# What Does a Gp49-like Protein Ask of a Binder?

Picture a proline on an exposed loop, with a leucine on one side and two tyrosines on a neighbouring helix. It is rigid, greasy and awkward to cover. What should a small protein put against it, and against the polar, lysine-rich surface around it?

The target is a phage-derived, Gp49-like protein from Bacteroidota, perhaps one domain of it. The binder is a 65-residue minibinder. Every structure and every change in binding described here is a model's prediction, and none of it has been observed in an experiment.

Target sequence: MSKFALKDIESINGKQTFNQLEVNGQKQLDNFEADLSDTTYISEFKTLLTYMEYIANNKTLPQTKFKDITPKKQKVKEYEFKSKHLRVYAIQQINGKIIILGGFKNNQKEDIKRFRSLKKQYLDSLIPKKK

Starting binder sequence: NDDDDDGGYSKEEVLRQNIEFAVFMFELFVKRVRAIIAAGEGDVRAQIREALQDFLNLVPNVFSQ

A model of the two together, with the target as the first chain:
Amino acid sequence: MSKFALKDIESINGKQTFNQLEVNGQKQLDNFEADLSDTTYISEFKTLLTYMEYIANNKTLPQTKFKDITPKKQKVKEYEFKSKHLRVYAIQQINGKIIILGGFKNNQKEDIKRFRSLKKQYLDSLIPKKK
Amino acid sequence: NDDDDDGGYSKEEVLRQNIEFAVFMFELFVKRVRAIIAAGEGDVRAQIREALQDFLNLVPNVFSQ
């Protein structure tokens, strides 16, 4: 059974709160950054952090950079932050967003499935169980 | 290409959004430079050069999408 927590994203300062999901002690955005740290993609990752901070300050970006990907009839909004090779997926929270995971564009279909599975598991974990 | 394929915003609005974001990036760079000068620690010129290089490395990512 997965344990979930919300953790700060230290580099994002704004009017909206950005958190990252922690799954069984694993901080999803920090771990993605660590995977990229020795690669040429770290520059794109830092650009994505800047997009998140810009959005956290109630600004708008073109859909090539920031897109609402929420399916019909879903109550909790879903978003993607986009660079040439990278995708970071988030859900809406009260006055902010929660980063769920990041990955490469070329694995997008599988990553969206993982993202939506984690979204469901996290949201279900917030519901008190009946006796 | 990217503007028309993604939909949602006109080409003029996309340009405005990108310019406004570029200004935001520049403001972050200026803020970093001011902090380096205020701290006055170590090789200030090298730190400013690094900040500029970091900023210039990020700019192409914004316009390559």

The proline is the target's Pro62, in the loop that runs from Thr60 to Lys65. The binder's first helix meets this loop with Val14, Gln17 and Asn18, then sets Phe21 and Phe24 against the target's Tyr51 and Tyr54. Its second helix lies near the target's Ser43, Glu44 and Thr47, and its tail ends at Gln65. Each candidate below carries one edit to the current best design, which we call the baseline.

## Asp6Asn

Residue 6 sits in the binder's leading loop. The edit removes a negative charge and keeps the size. How does the candidate compare with the baseline in affinity?

Result: it is predicted to fall short of the baseline, which stays as it is. Asp6 only grazes the target's Gln63 and Thr64, and the model finds no dependable placement for the asparagine version. Such slight contacts don't explain the loss.

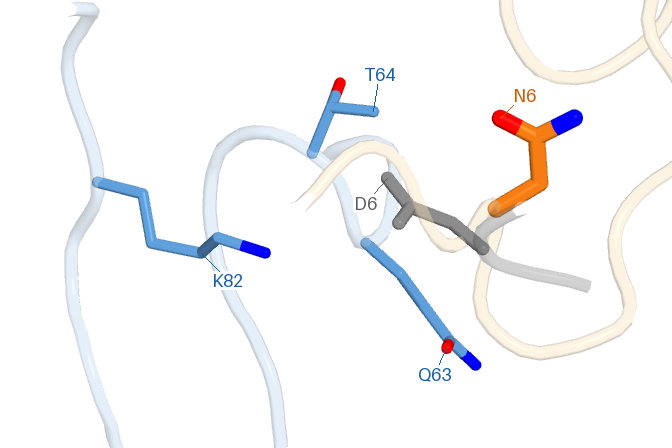
Asp6Asn laid onto the earlier design's pose: old side chain gray, new one orange, target residues Gln63, Thr64 and Lys82 blue. Each close-up shows one of several predicted models, with close polar atoms joined by dashes; some don't hold up in repeat predictions, and the text doesn't count them.

## Ser64Ala

Near the end of the second helix, this edit trims a hydroxyl. Does it make the binder stickier to the target?

Result: no, the predicted stickiness is about equal, and the baseline stays. Ser64 has only a glancing contact with the target's Lys84, and Ala64 has no steady one. Little was there to lose, it seems.

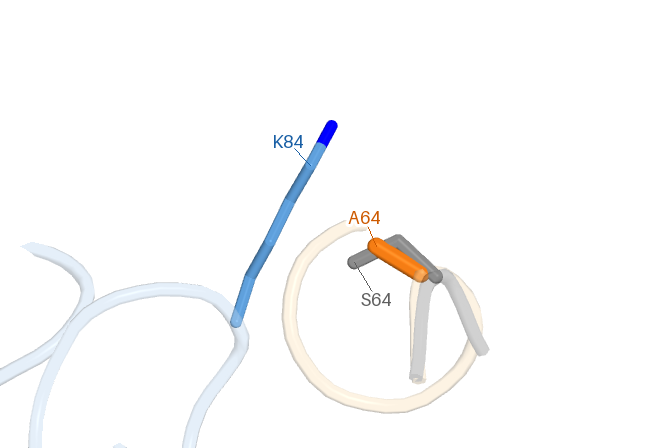
Close-up of Ser64Ala with the target's Lys84.

## Asn61Val

Also in the second helix, a polar amide becomes a greasy, branched side chain. Should we prioritize this edit when choosing binders to make?

Result: no, deprioritize it; binding is predicted to fall, and the baseline stays. Asn61 hydrogen-bonds to the backbone of the target's Ser43 and to the side chains of Ser43 and Thr47, and it packs against Glu44 and Thr47. With valine the model reaches no reliable pose. Valine's side chain cannot hydrogen-bond, which probably matters at so polar a spot.

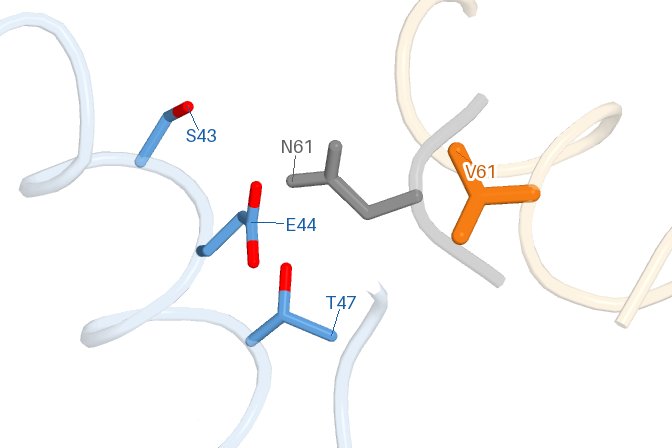
Close-up of Asn61Val with the target's Ser43, Glu44 and Thr47.

## Gln65Lys

At the binder's last residue, a neutral amide becomes a long, positively charged chain. Is the edit expected to enhance affinity or reduce it?

Result: it is expected to reduce it, so the baseline stays. Gln65 hydrogen-bonds to the target's Tyr51 and to the backbone of Thr64 and Lys82, and it rests on Ser83. Lys65 keeps only a light touch on Lys84. Losing the amide's hydrogen bonds is the likely cost.

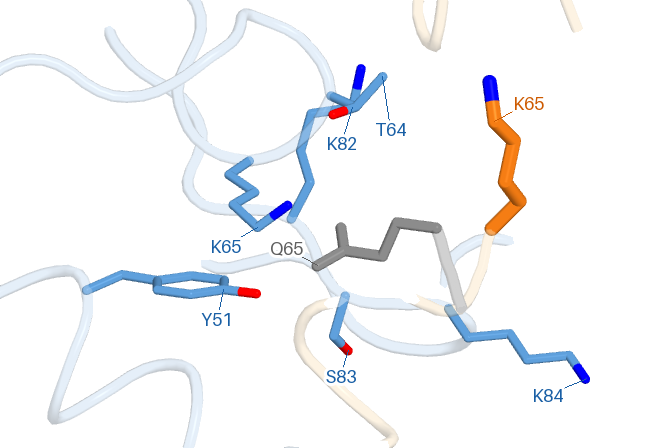
Close-up of Gln65Lys with the target's Tyr51, Thr64, Lys65, Lys82, Ser83 and Lys84.

## Tyr9Leu

In the loop before the first helix, an aromatic ring with a hydroxyl gives way to a smaller greasy chain. Would that hurt how the binder sticks?

Result: yes, it is predicted to hurt, and the baseline stays. Tyr9 lightly brushes the target's Thr60, Leu61, Pro62 and Gln63, while the leucine version has no trustworthy pose. Perhaps the broad ring suits this loop better, though the original contacts are weak evidence.

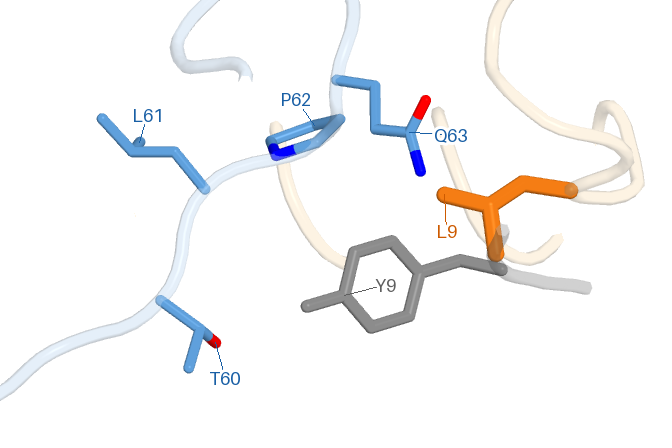
Close-up of Tyr9Leu with the target's Thr60, Leu61, Pro62 and Gln63.

## Gln17Asp

Now the first helix, where a neutral amide becomes a shorter, negatively charged side chain. How does this candidate compare with the baseline?

Result: it is predicted to fall far short, and the baseline stays. Gln17 hydrogen-bonds to the target's Thr60 and packs against Leu61 and Pro62. The model cannot settle the aspartate version. A charge is probably a poor partner for those two greasy residues.

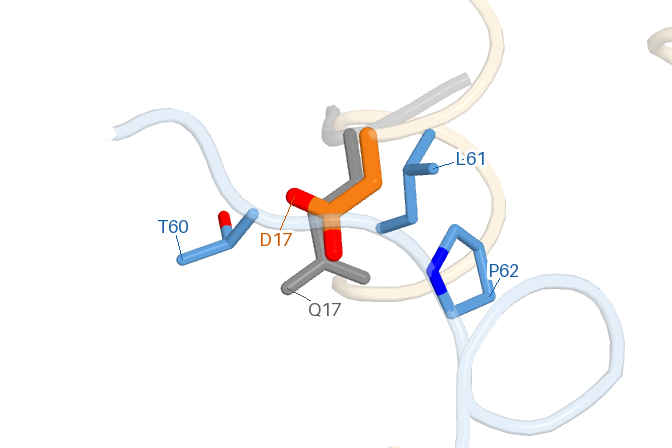
Gln17Asp laid onto the earlier design's pose, with the target's Thr60, Leu61 and Pro62.

## Asn57Asp

In the second helix, this edit swaps a neutral amide for a negative charge of nearly the same size. Is the binder stickier for it?

Result: yes, it is predicted to be stickier, and Asp57 joins the baseline. The residue's own contact hardly changes, a faint touch on the target's Ser43 before and after. Next door, the binder's Leu58 now also packs on Lys46. The added negative charge may suit this lysine-bearing surface, but the contacts don't prove it.

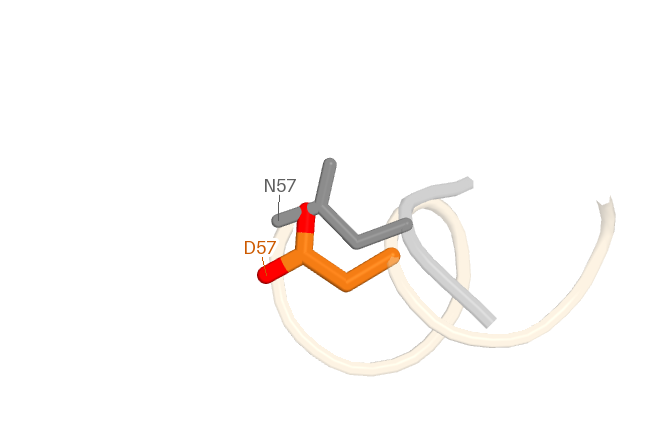
Close-up of Asn57Asp, with no target residue close enough to be drawn.

## Asn18Leu

Back in the first helix, a polar amide becomes a greasy chain. Should this edit be prioritized?

Result: no, deprioritize it; predicted binding falls steeply, and the baseline stays. Asn18 hydrogen-bonds to the target's Lys65, and with leucine no confident arrangement emerges. Leucine cannot make that hydrogen bond, a likely reason for the drop.

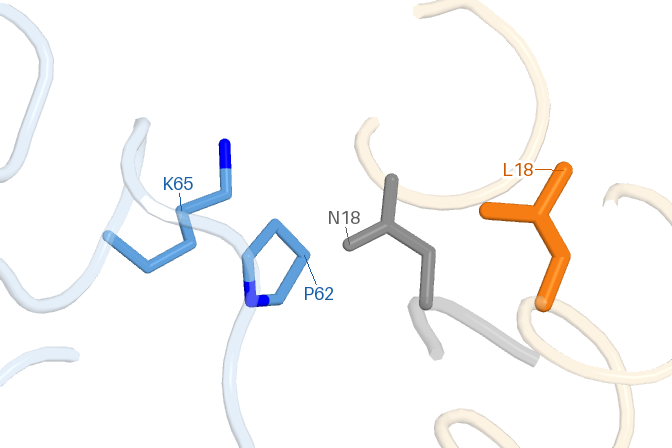
Close-up of Asn18Leu with the target's Pro62 and Lys65.

## Gln17Met

Position 17 returns, this time with a side chain of similar length but no charge and no amide. Is the edit expected to enhance affinity or reduce it?

Result: it is expected to do neither, and the baseline stays. In the current baseline Gln17 packs on the target's Pro62; Met17 packs on Thr60, Leu61 and Pro62. The wider packing brings no predicted gain, but a neutral, greasy chain is evidently tolerated where aspartate is not.

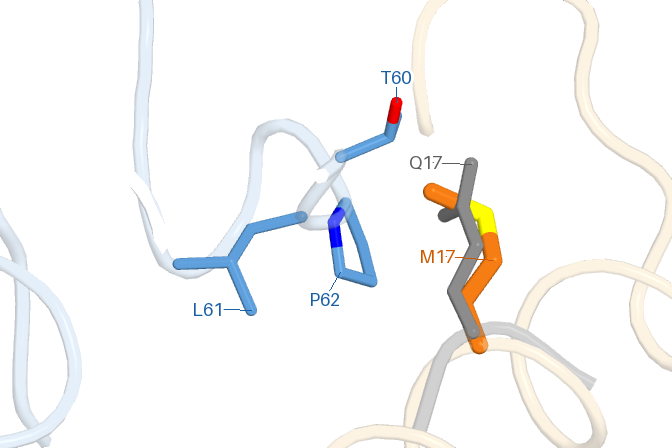
Close-up of Gln17Met with the target's Thr60, Leu61 and Pro62.

## Asp3Glu

Near the start of the binder, the charge stays and the side chain grows by one carbon. Would this hurt binding?

Result: no, likely no real effect is the prediction, and the baseline stays. Asp3 only skims the target's Thr64, and Glu3 has no steady contact. The unchanged charge fits the unchanged outcome.

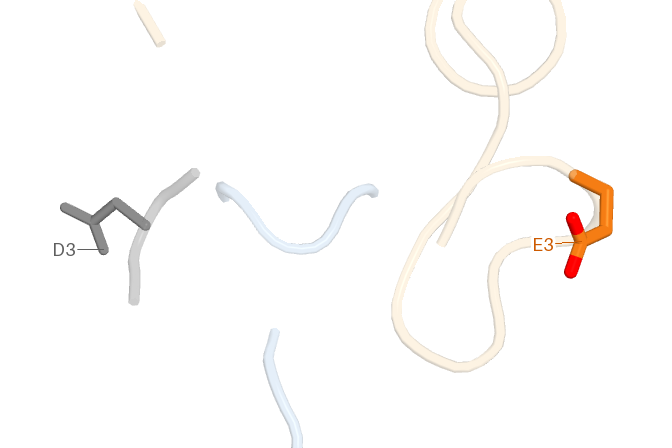
Asp3Glu, with the old binder laid onto the new pose and no target residue close enough to be drawn.

## Val14Leu

In the first helix, one greasy side chain replaces another that is slightly smaller. How does the candidate compare with the baseline?

Result: it is predicted to fall far short, and the baseline stays. Val14 packs on the target's Pro62, yet the leucine version yields no convincing pose. The polarity is the same, so the extra bulk is the natural suspect.

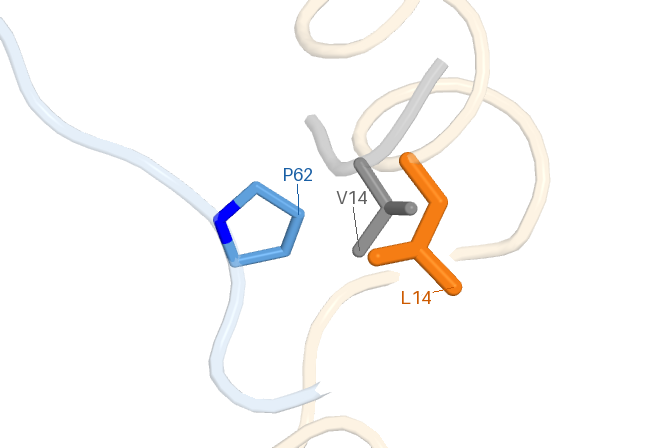
Close-up of Val14Leu with the target's Pro62.

## Leu58Gln

In the second helix, a greasy side chain becomes a longer, polar one. Does that make the binder stickier?

Result: yes, stickier by prediction, and Gln58 joins the baseline. Leu58 packs on the target's Ser43 and Lys46. Gln58 packs on Lys46 and Thr47 and hydrogen-bonds to Thr47 and Thr50. Elsewhere, the binder's Asp54 gains a salt bridge with Lys46, while Gln65 loses its hydrogen bond to Tyr51. An amide probably suits the two threonines better than leucine does.

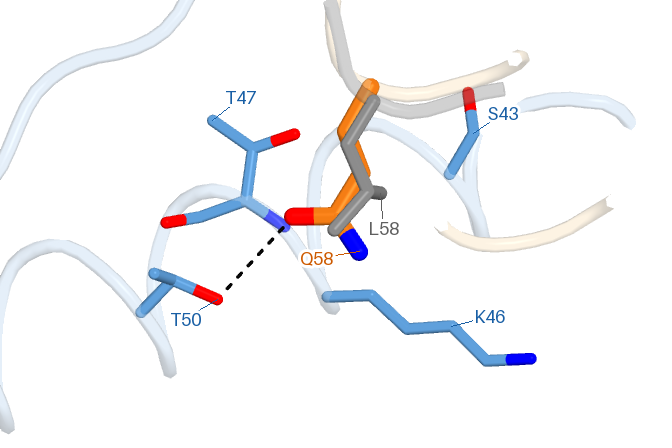
Close-up of Leu58Gln with the target's Ser43, Lys46, Thr47 and Thr50.

## Gln65His

The binder's last residue is edited again, from a flexible amide to a ring. Is this one to prioritize?

Result: no, deprioritize it; binding is predicted to fall, and the baseline stays. Gln65 now touches the target's Thr64 and Lys84 only lightly, and His65 grazes Lys84 alone. Two contacts vanish elsewhere: Asp3's salt bridge with Lys105 and Gln58's hydrogen bond to Thr47. Which of these changes matters is unclear.

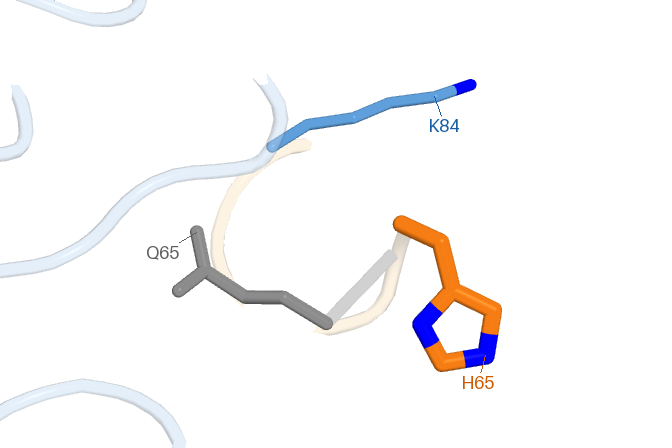
Gln65His, with the old binder laid onto the new pose and the target's Lys84 shown.

## Asp6Ser

Position 6 loses its charge again, now to a small hydroxyl side chain. Is affinity expected to rise or fall?

Result: neither is expected, and the baseline stays. Asp6 brushes the target's Pro62, Gln63 and Thr64; Ser6 touches only Gln63. The same two distant contacts disappear as with Gln65His, yet the prediction holds level, so their loss alone need not be costly. Nor does the negative charge at position 6 look essential.

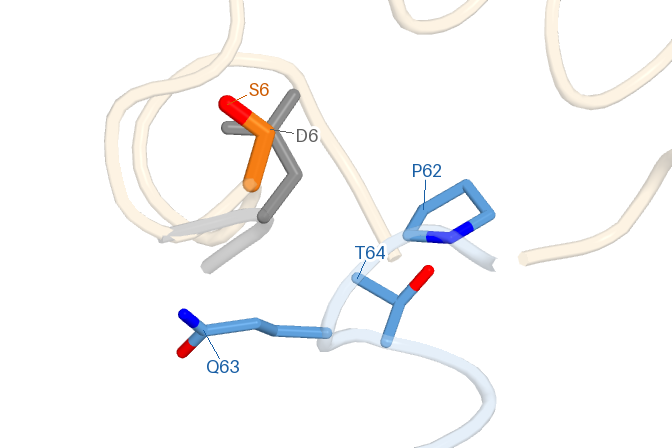
Close-up of Asp6Ser with the target's Pro62, Gln63 and Thr64.

## Asp54Ala

In the second helix, a negative charge is cut back to a methyl group. Would that hurt how the binder sticks?

Result: yes, it is predicted to hurt, and the baseline stays. Asp54 packs on the target's Lys46 and forms a salt bridge with it, whereas Ala54 has no steady contact. Losing the pairing of opposite charges is the likely reason.

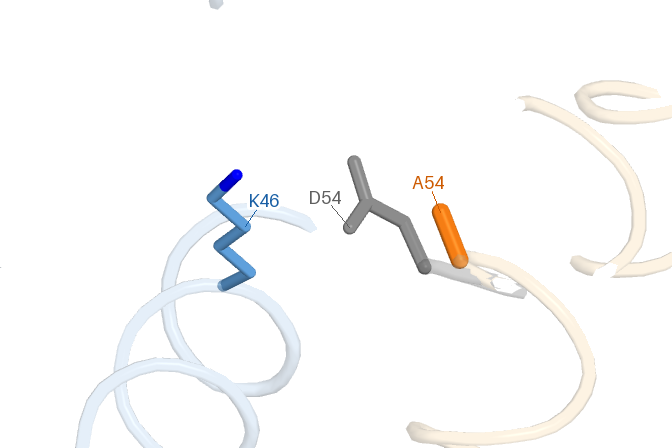
Close-up of Asp54Ala with the target's Lys46.

## Gln58Asn

This edit keeps the amide at position 58 but shortens its arm by one carbon. How does it compare with the baseline?

Result: it is predicted to fall far short, and the baseline stays. Gln58 packs on the target's Lys46 and Thr47 and hydrogen-bonds to Thr47 and Thr50; the asparagine version has no pose the model trusts. The shorter chain probably cannot reach the same partners.

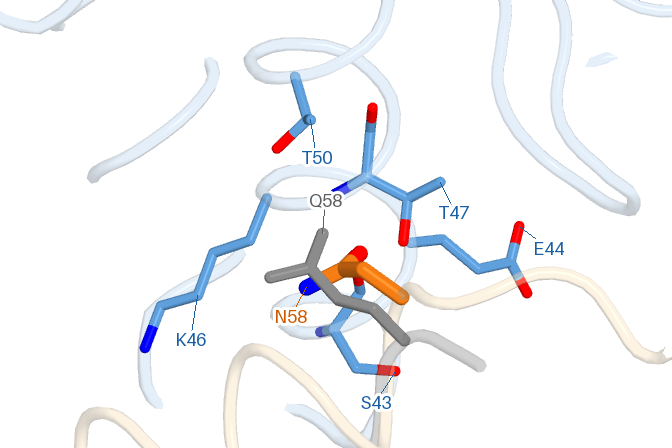
Gln58Asn laid onto the earlier design's pose, with the target's Ser43, Glu44, Lys46, Thr47 and Thr50.

## Phe24Tyr

In the first helix, an aromatic ring gains a hydroxyl. Is the binder stickier?

Result: no, about equally sticky by prediction, and the baseline stays. Phe24 packs on the target's Thr50, Glu53 and Tyr54. Tyr24 still packs on Thr50 and Tyr54 and hydrogen-bonds to Glu53, but Gln58 loses its packing on Thr47 and its hydrogen bond to Thr50. Gains and losses may roughly cancel.

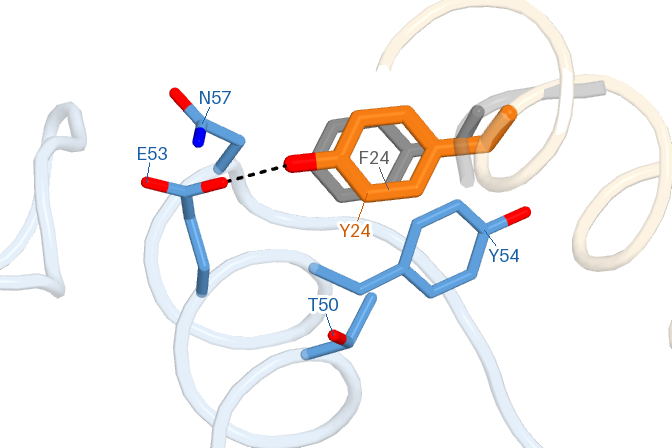
Close-up of Phe24Tyr with the target's Thr50, Glu53, Tyr54 and Asn57.

## Pro60Lys

In the second helix, a rigid proline becomes a long, positively charged side chain. Is this an edit to prioritize?

Result: yes, prioritize it; binding is predicted to rise, and Lys60 joins the baseline. Neither residue has a steady target contact. Elsewhere, the binder's Val62 packs on Tyr51 and Lys65, and Gln65 hydrogen-bonds to Tyr51. Against that, Asp3 loses its salt bridge with Lys105, and Gln58 loses its packing on Lys46 and its hydrogen bond to Thr47. Proline fits poorly inside helices, so relief there is possible, but the contacts don't settle it.

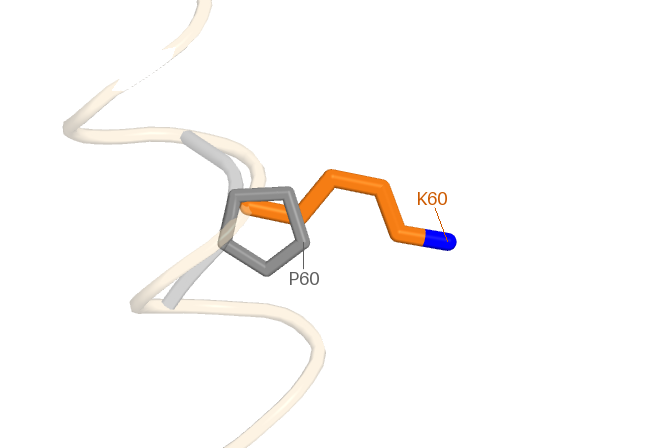
Close-up of Pro60Lys, with no target residue close enough to be drawn.

## Asn61Tyr

Position 61 comes up again, with a small amide replaced by a large aromatic ring. Is affinity expected to rise or fall?

Result: it is expected to fall sharply, and the baseline stays. Asn61 hydrogen-bonds to the backbone of the target's Ser43 and to Thr47, and it packs on Glu44 and Thr47. The tyrosine version gives no dependable pose. So large a ring probably doesn't fit where asparagine sits.

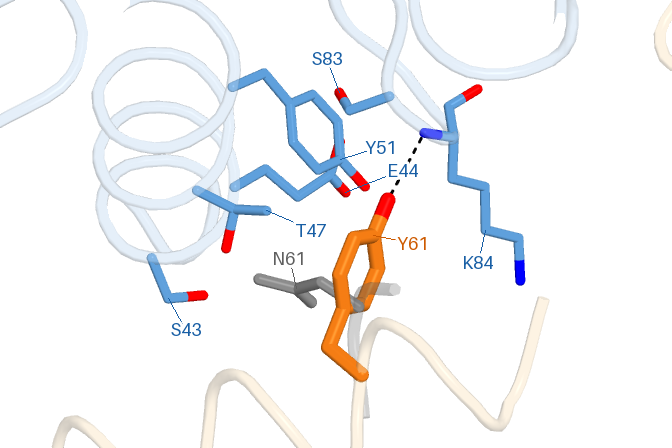
Close-up of Asn61Tyr with the target's Ser43, Glu44, Thr47, Tyr51, Ser83 and Lys84.

## The design that emerges

The overall best design is the start plus Asn57Asp, Leu58Gln and Pro60Lys, and it is predicted to bind far better than the start.

Final binder sequence: NDDDDDGGYSKEEVLRQNIEFAVFMFELFVKRVRAIIAAGEGDVRAQIREALQDFLDQVKNVFSQ

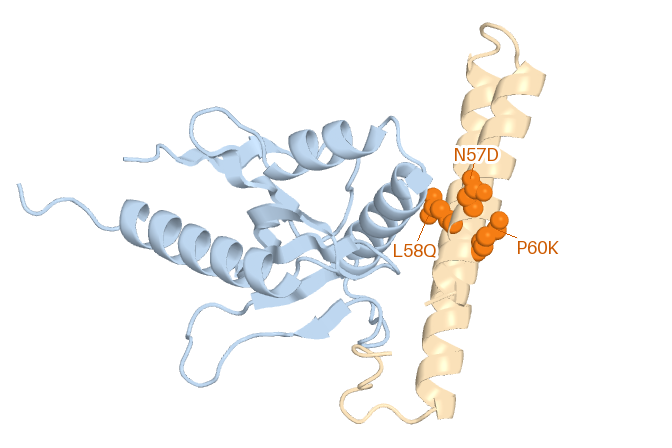
The whole final complex, with the target pale blue, the binder pale orange, and the side chains that differ from the start as orange spheres.

## What this target wants from a binder

Against the target's proline loop, the predictions favor a compact greasy residue at position 14, where valine far outranks leucine. Position 17 accepts glutamine or methionine but not aspartate, so neutral and fairly long is the safer choice. Position 18 favors asparagine, which hydrogen-bonds to the target's Lys65, over leucine.

Against Tyr54 and its neighbours, position 24 takes phenylalanine or tyrosine equally well. Phe21 packs there too, but it is never varied, so its importance is presumed.

On the second helix, the predictions favor acids at 54 and 57. The case at 54 is clearer, because Asp54 pairs with the target's Lys46. Position 58 wants an amide on an arm of glutamine's length, since leucine ranks lower and asparagine far lower. Position 61 wants asparagine itself: valine loses the polar group, and tyrosine is probably too big. Lysine at 60 helps for reasons the contacts leave open. At the tail, Gln65 outranks both lysine and histidine.

The outer positions are more forgiving, though not uniformly. Asp3Glu, Ser64Ala and Asp6Ser change little, while Asp6Asn and Tyr9Leu are predicted to hurt. The main things to avoid are greasy replacements for the asparagines at 18 and 61, a negative charge at 17, and added bulk at 14 or 61.